# A minibinder against a LAGLIDADG homing endonuclease from Alveolata

Target sequence, which may be a single domain of the endonuclease: MVKSTSLTKQELVDVLGCAKTSKERNRAVKLLKQFDPIPRYEFDDEGYKSKMRPKKYDYLLGYMCFRCDKVKQSNFKVIWSTSKGNKQLCYPCYTQLAEREEVAVMRAANQKAGIIPKGFGLGLTGVVGENGQRM

Starting binder: SSELAGWSDYLLYGFAANFIDNEDVDDIKRKLRKIKREDPKVFRRLRRQAIRYIIKNAPHMKDLKKWLRSQ

Predicted structure:
């Protein structure tokens, strides 16, 4: 029997190893997902930057990027914590998602201030628009 | 994929470990199905390494292990 309020992450892993029914497994998996990092601040509901943990290694590792679905061999990856579990991202996909978040934040700020973006730099320094992508 | 075909068993083991430690099971299955479609030979090697990793390091993932053996 699992008591959600009293179990640590390791105890939930142990419960999954001993689970005899799909109901036990699904409940423990759901509780384990609640150990995702909590963002320290939010720009909007997605909060990509606050949910991404870049990691650099002294060696090359292999993984498949969640966004582009390509196999990567690199000393860099990003762990993106989502409500549907952790995702691994390569550097190009990480930068594109971070840039998209910057644009979304800037667009929301302009709408709140009543500014219609035309891509001419009304507080949009370095943001994608009629001037093209910075990277 | 063709990129995995040249990888050693050591690298495939690390690749499997990264999937199993970091990703949701539905994502793991989706990516493994893609690899199986694109390169069945490397998939069989990767499956073996993934099962080894689960037995040693992630024994709670019995359903994933069973699914892998059925592939």
């Amino acid at each position: 029997m699992v008591k959600s309020t009293s179990l640590t992450k390791q105890e939930l892993v142990d419960v999954l190893g001993c689970a005899k029914t799909s109901k036990e497994r699904n409940r423990a998996v759901k509780l384990l997902k609640q150990f995702d990092p909590i963002p320290r601040y939010e720009f909007d509901d997605e909060g990509y930057k606050s949910k991404m943990r870049p990691k650099k290694y002294d060696y090359l590792l292999g993984y498949m990027c969640f966004r582009c679905d390509k196999v990567k061999q690199s000393n860099f990856k990003v762990i993106w914590s989502t409500s549907k579990g952790n995702k691994q991202l390569c550097y190009p996909c990480y930068t594109q998602l971070a840039e998209r978040e910057e644009v979304a934040v800037m667009r929301a700020a302009n709408q709140k201030a009543g500014i219609i973006p035309k891509g001419f730099g009304l507080g949009l320094t370095g943001v994608v628009g009629e001037n093209g992508q910075r990277m | 994929s063709s990129e995995l075909a040249g990888w050693s068993d050591y690298l495939l083991y690390g690749f499997a470990a990264n999937f199993i430690d970091n990703e949701d099971v539905d994502d793991i299955k989706r990516k493994l199905r893609k690899i199986k479609r694109e390169d069945p030979k490397v998939f069989r090697r990767l499956r073996r390494q993934a099962i080894r990793y689960i037995i040693k390091n992630a024994p709670h993932m019995k359903d994933l292990k069973k699914w892998l053996r059925s592939q």

All structures and binding effects described here are computed predictions, plausible but never measured.

## Helix 5 and the loop facing target Q88

The first mutant, K62N, changed a lysine in the binder's helix 5 that had no steady contact with the target. It ranked far lower than the starting design, which remained the incumbent. The mutant could not be placed on the target with confidence, and the contacts do not explain why. Asparagine is a poorer helix former than lysine, so the damage may have been to the binder's own fold.

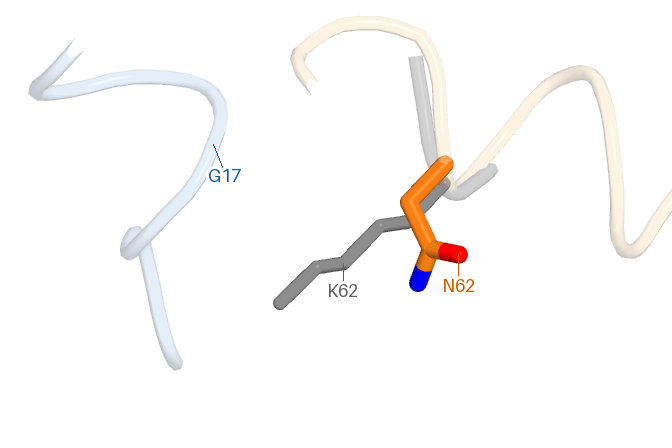
K62N near target G17, with the mutant laid onto the earlier pose, the old side chain in gray, the new one in orange and target residues in blue. Only one of the repeated predictions is pictured each time, with dashes for its possible hydrogen bonds; the discussion ignores those that don't recur across predictions.

E23A shortened a glutamate in the loop between the binder's helices 2 and 3, where it had hydrogen bonded to Q88 on a target strand. The change was predicted to weaken binding greatly. No reliable complex emerged. Alanine has neither the reach nor the carboxylate to meet the Q88 amide, suggesting that this exposed polar contact helped to position the binder.

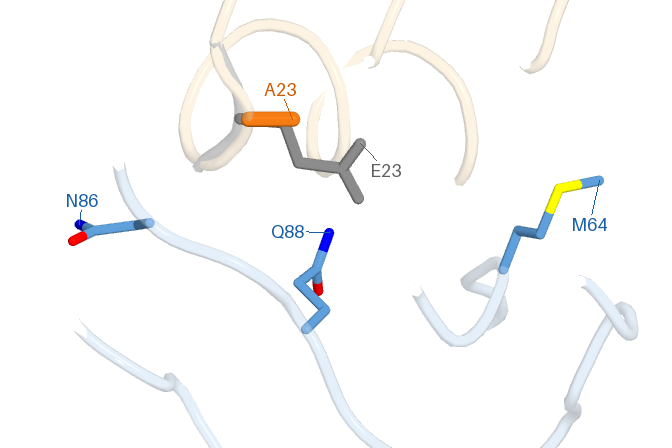
E23A laid onto the earlier pose, with target M64, N86 and Q88.

## Helix 3 against target M64

In the binder's helix 3, K31 lay against target M64 and hydrogen bonded to its backbone. The K31I mutant ranked about level with the incumbent and was not kept. Isoleucine still packed against M64, but the hydrogen bond was gone, and binder F19 lost its own contact with that methionine. Much of the lysine's contribution probably came from its aliphatic stem, for which a hydrophobic side chain could stand in.

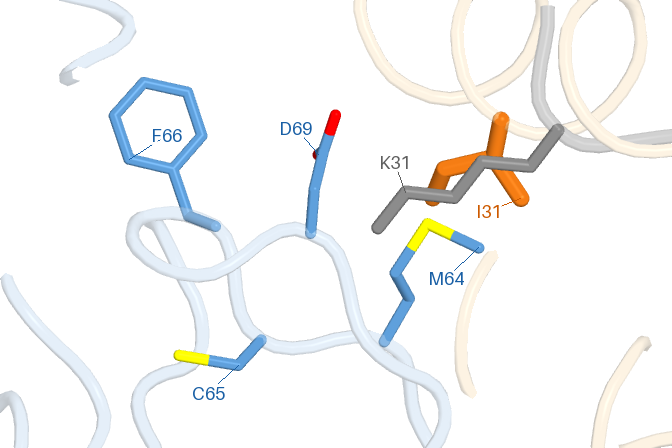
K31I with target M64, C65, F66 and D69.

The next mutant combined K31T with I35S, one helical turn along, where binder I35 also rested on target M64. This was a much poorer predicted binder. Its position on the target was uncertain. Two small hydroxyl-bearing residues would offer the methionine far less nonpolar surface, and both favor a helix less than the residues they replaced, although the pair could not show which change mattered more.

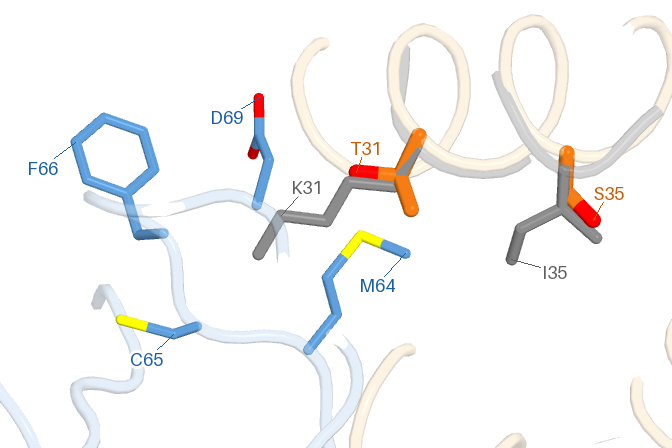
K31T and I35S laid onto the earlier pose, with target M64, C65, F66 and D69.

## Helix 2 and the loop that follows it

E23Q replaced the binder glutamate that hydrogen bonded to target Q88 with its neutral amide. It was expected to reduce affinity sharply, and gave no trustworthy binding mode. Glutamine has nearly the same shape and can also form hydrogen bonds, so size could hardly be the whole requirement. Taken with E23A, the result pointed to the carboxylate itself, perhaps as a stronger acceptor or as a negative charge near a lysine-rich part of the target.

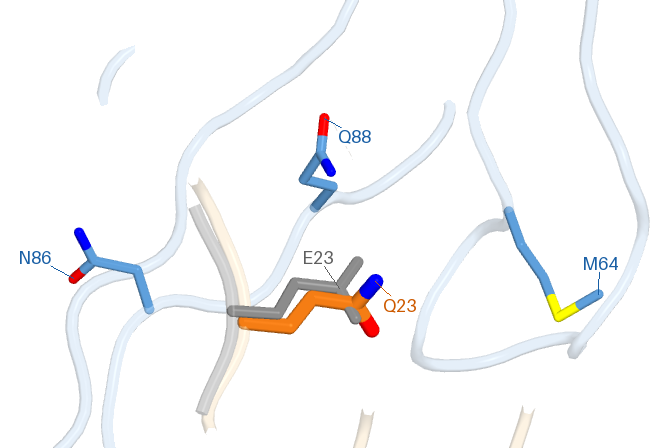
E23Q laid onto the earlier pose, with target M64, N86 and Q88.

L11Q and D24N were made together. Binder L11, in helix 2, only grazed target Q73, while D24, in the loop, lay at the edge of contact with target K84 and N86. The double mutant ranked higher and became the incumbent, carrying both changes forward. Q11 remained marginal to Q73, but N24 formed a hydrogen bond to the backbone of K84 in a target loop. Unlike aspartate, asparagine can donate to a backbone carbonyl, which offers a plausible explanation. Neither change was tested alone, however, so the gain belongs to the pair.

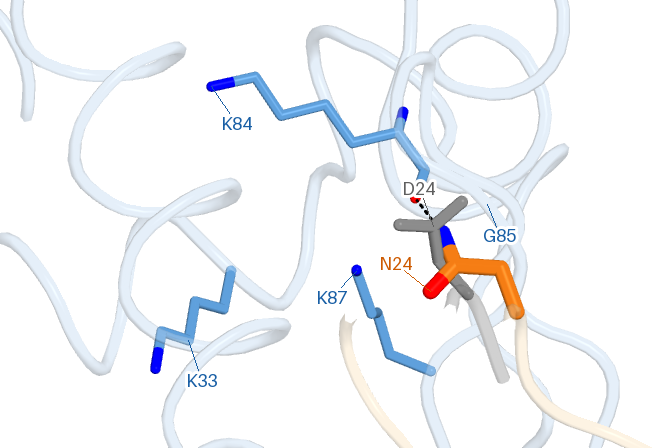
D24N with target K33, K84, G85 and K87.

In the incumbent, N18 on helix 2 hydrogen bonded to the backbone of target G62 and to target K77 and Q88. The N18Y change was predicted to weaken binding severely. No dependable pose was found. A compact amide can donate and accept hydrogen bonds at close range, tying several target strands to one binder position. Tyrosine carries its polar group much farther out, and its ring probably crowded the site as well.

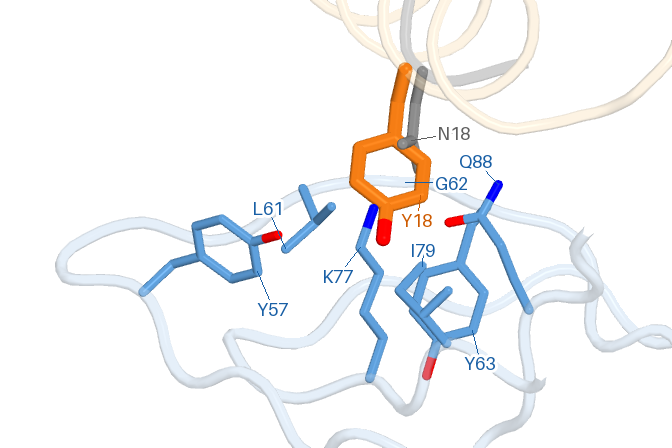
N18Y laid onto the earlier pose, with target Y57, L61, G62, Y63, K77, I79 and Q88.

F15A removed a ring from the same face of helix 2, where it had covered target G62, Y63 and V71. This mutant ranked far below the incumbent and had no well-defined place on the target. Glycine leaves an open patch on the face of a strand, and an aromatic ring is well suited to lying across it. Alanine would leave that patch, and the valine nearby, largely uncovered.

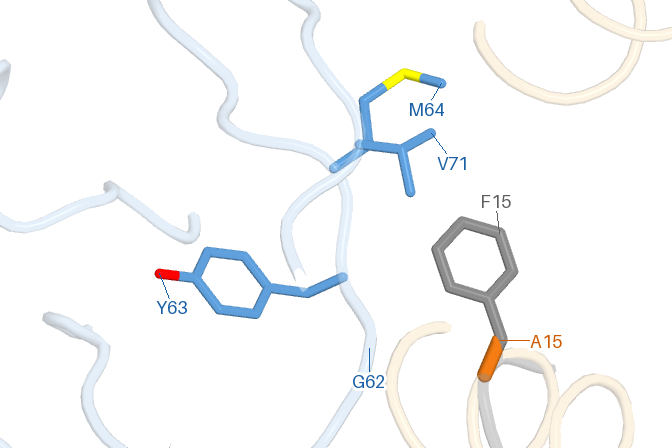
F15A laid onto the earlier pose, with target G62, Y63, M64 and V71.

At the end of helix 2, binder N22 leaned on target Q88 without hydrogen bonding to it. N22I gave a better predicted binder and was adopted as the incumbent. The isoleucine kept the contact with Q88 and added one with target I79, while binder F15 now also packed against target M64. The likely benefit was additional hydrocarbon surface for I79, obtained without giving up a hydrogen bond to the target.

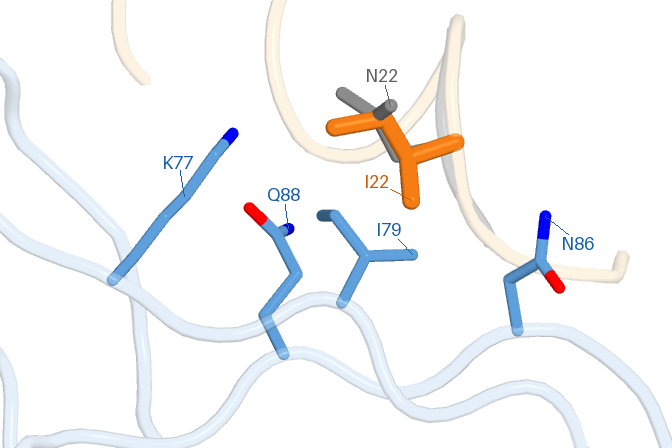
N22I with target K77, I79, N86 and Q88, the old binder laid onto the new pose.

## The contacts with target Q88 and M64

E23Q was then tried in this new background, where binder E23 still hydrogen bonded to target Q88 and now had I22 and N24 on either side. Once more the mutant ranked far lower, and the complex could not be modelled convincingly. The altered neighbors had not relieved the dependence on glutamate, which strengthened the inference that its charged group mattered.

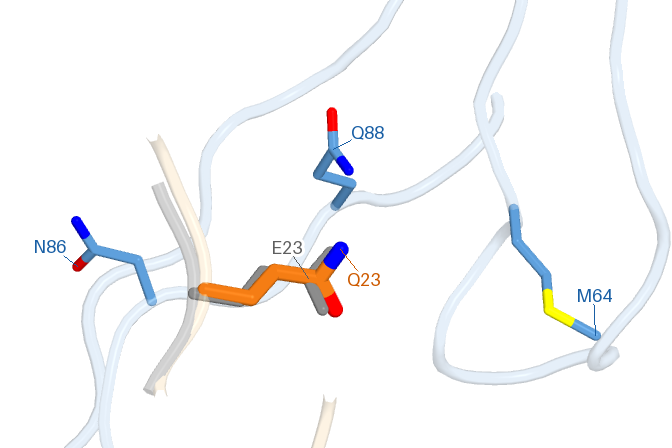
E23Q with target M64, N86 and Q88.

I35T changed only the helix 3 isoleucine that packed against target M64. A large reduction in affinity was expected, and the binder no longer settled into a clear pose. Threonine keeps the branching of isoleucine but is smaller and more polar, so the methionine seemed to need a fully hydrophobic partner here. The result also suggested that I35S could have been enough to account for the earlier double mutant, without clearing K31T.

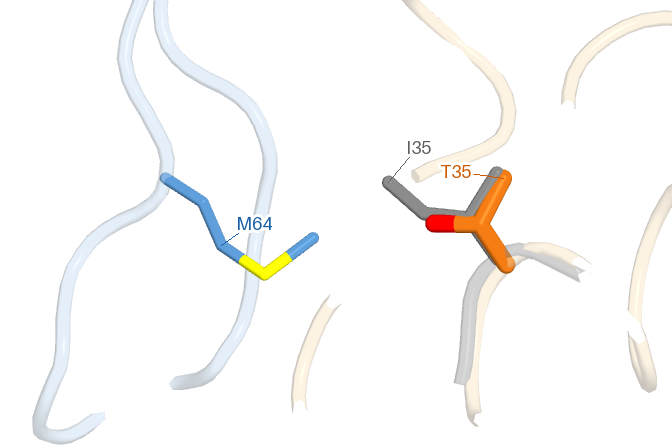
I35T laid onto the earlier pose, with target M64.

## The tyrosines of helix 2

Y13F took the hydroxyl off a binder tyrosine that made no persistent contact with the target. The mutant was a far poorer predicted binder, with no convincing arrangement of the two chains. Nothing in the interface contacts accounts for this. The hydroxyl may have served within the binder, but that remains a guess.

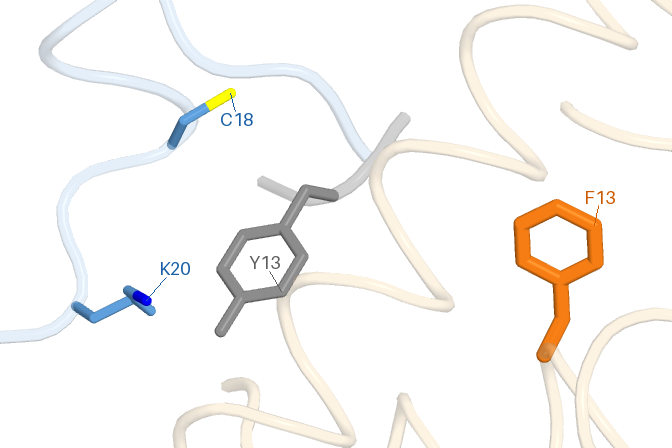
Y13F laid onto the earlier pose, with target C18 and K20.

Binder Y10, about a turn earlier, likewise had no steady target partner. With Y10L the ranking was essentially unchanged, and the incumbent stayed. The leucine did pack against target L16, G17 and R25, far in sequence from the strands of the main site. These contacts may have been too peripheral to help, or may only have made up for something the tyrosine provided. Either way, touching more of the target did not by itself raise the rank.

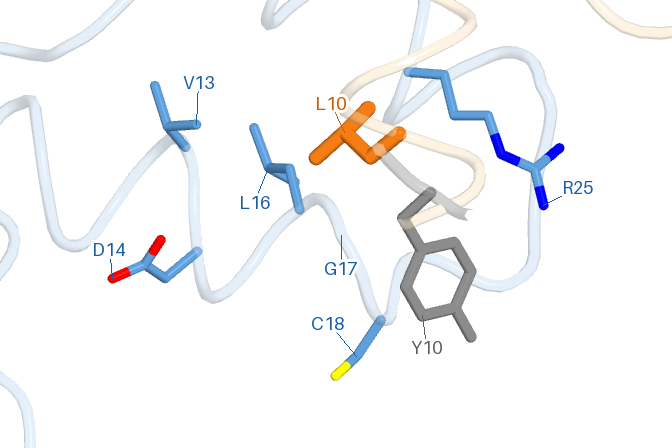
Y10L with target V13, D14, L16, G17, C18 and R25.

## Around the target strands and beyond

By this stage binder F19, in helix 2, only brushed target Q88. F19M was predicted to strengthen binding greatly, and the mutant took over as the incumbent. Methionine touched Q88 just as lightly, and the contact gained was elsewhere: binder E23 now packed against Q88 in addition to its hydrogen bond. A flexible, unbranched hydrophobic side chain may have let the neighboring loop seat itself better than the rigid ring had allowed. Still, so modest a difference in contacts does not fully explain so large an effect.

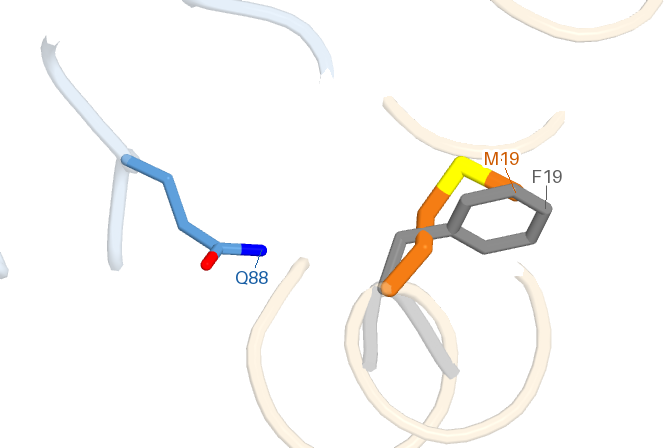
F19M with target Q88.

L4F and I22Q came as a pair. Binder L4, in helix 1, sat against target V71, and I22 against target I79 and Q88. Predicted affinity stayed about the same, and neither change was retained. Both new residues kept the partners of the old ones. Binder E3 gained a hydrogen bond to the backbone of target V71, and binder N18 and K34 gained packing on target L61 and M64, respectively, but binder F15 lost its contact with V71.

These gains and losses may have balanced, as may the two changes themselves. Glutamine has one more methylene than the original asparagine and still reached I79, so position 22 appeared to need enough carbon to meet that residue, rather than isoleucine specifically.

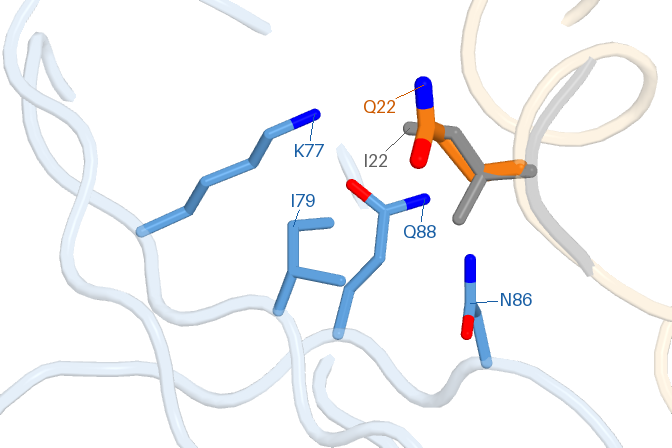
I22Q with target K77, I79, N86 and Q88.

Another double mutant joined F15H to R30A. Binder F15 was spread over target G62, Y63, M64 and V71, whereas R30, in helix 3, now made only glancing contact with target F66. The mutant ranked much lower, and its docking was unresolved. Histidine keeps a flat ring but is smaller and more polar, which would suit this nonpolar patch poorly and agrees with F15A. The loss of the arginine cannot be excluded as a cause, particularly since it had formed a salt bridge with target D69 in the starting design.

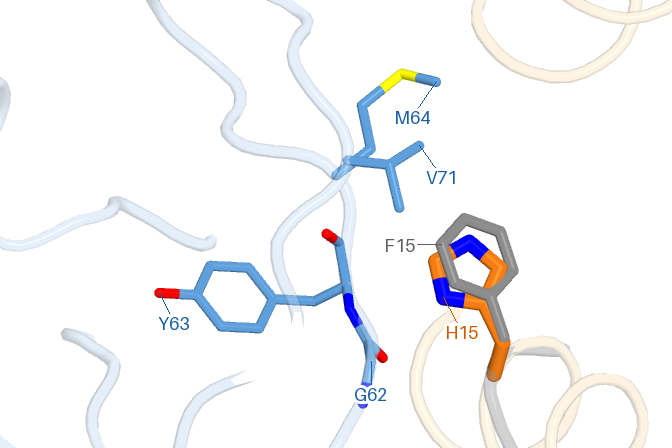
F15H laid onto the earlier pose, with target G62, Y63, M64 and V71.

Q49N shortened a glutamine in the binder's helix 4 that had no stable contact with the target. It was neither a better nor a poorer predicted binder to any clear degree, and was not carried forward. The asparagine also stayed clear of the target, and a conservative change away from the interface was presumably easy to accommodate.

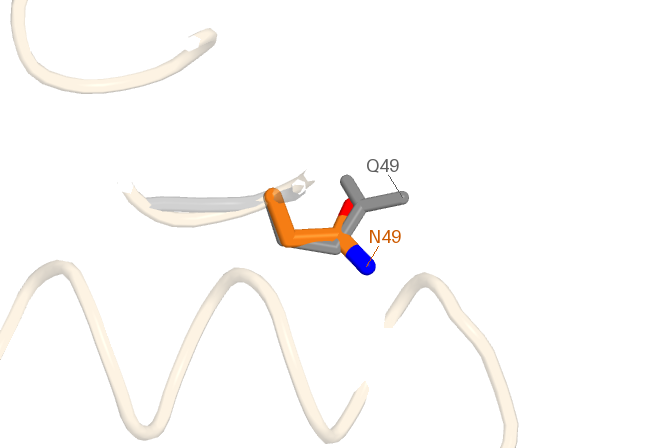
Q49N, with the old binder laid onto the new pose and no target residue close enough to be drawn.

M19D put a carboxylate at the helix 2 position where methionine lightly touched target Q88. It was expected to reduce affinity substantially, and no credible complex was obtained. Both phenylalanine and methionine had supported a bound pose, so this position probably needed a sizeable nonpolar residue. A short, charged side chain could have disturbed the local packing or the helix, or repelled binder E23 one turn away.

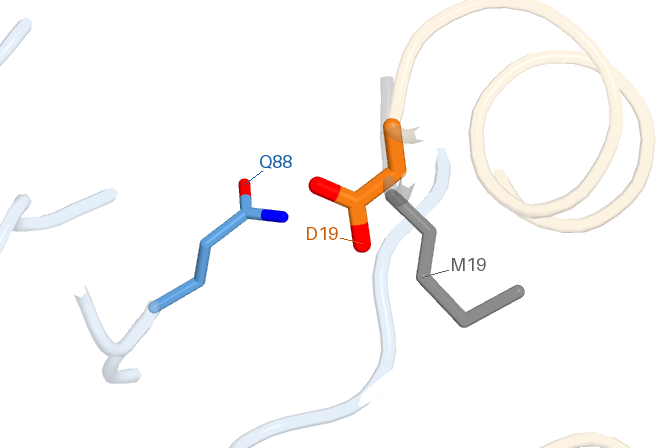
M19D laid onto the earlier pose, with target Q88.

## The interface as a whole

The best design was the incumbent established by F19M, which also carried L11Q, D24N and N22I. It ranked far higher than the starting design, and its interface was predicted with confidence.

Final binder: SSELAGWSDYQLYGFAANMIDIENVDDIKRKLRKIKREDPKVFRRLRRQAIRYIIKNAPHMKDLKKWLRSQ

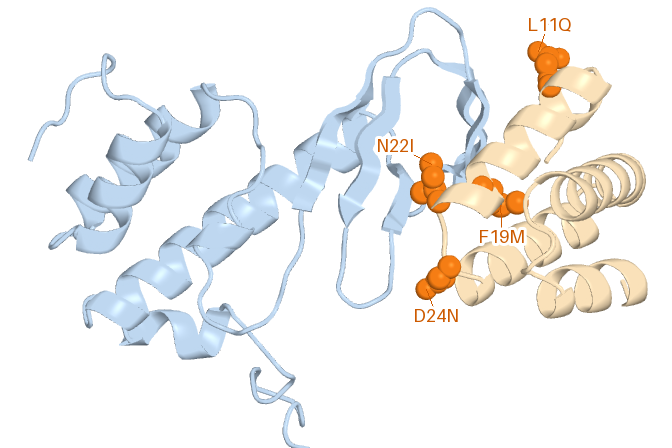
The final complex, with the target in pale blue, the binder in pale orange and the side chains that differ from the start as orange spheres.

The predictions favor a binder that covers the target's strand surface around G62, Y63, M64 and V71 with nonpolar side chains. That means a large hydrophobic ring at binder position 15 and a hydrophobic residue such as isoleucine at 35, with enough aliphatic surface at 31, from lysine or isoleucine, to flank M64. Binder E3, L4 and W7 extended the coverage around target V71, while D27 made a salt bridge with target K87 and K34 bonded to the backbone of target D69. The individual importance of these outer contacts was not tested.

Around target Q88, the favored chemistry is more specific: a compact amide at binder position 18, a glutamate at 23, a flexible methionine at 19, and a side chain at 22 that can pack against target I79. Asparagine at 24, bonded to the backbone of target K84, was favored in combination with glutamine at 11.

The predictions argue against shrinking the residues at 15 and 35 or making them polar, putting a bulky ring at 18, neutralizing 23, or placing an acid at 19. They also favor keeping binder Y13 and K62, where changes were costly even though neither residue made steady contact with the target.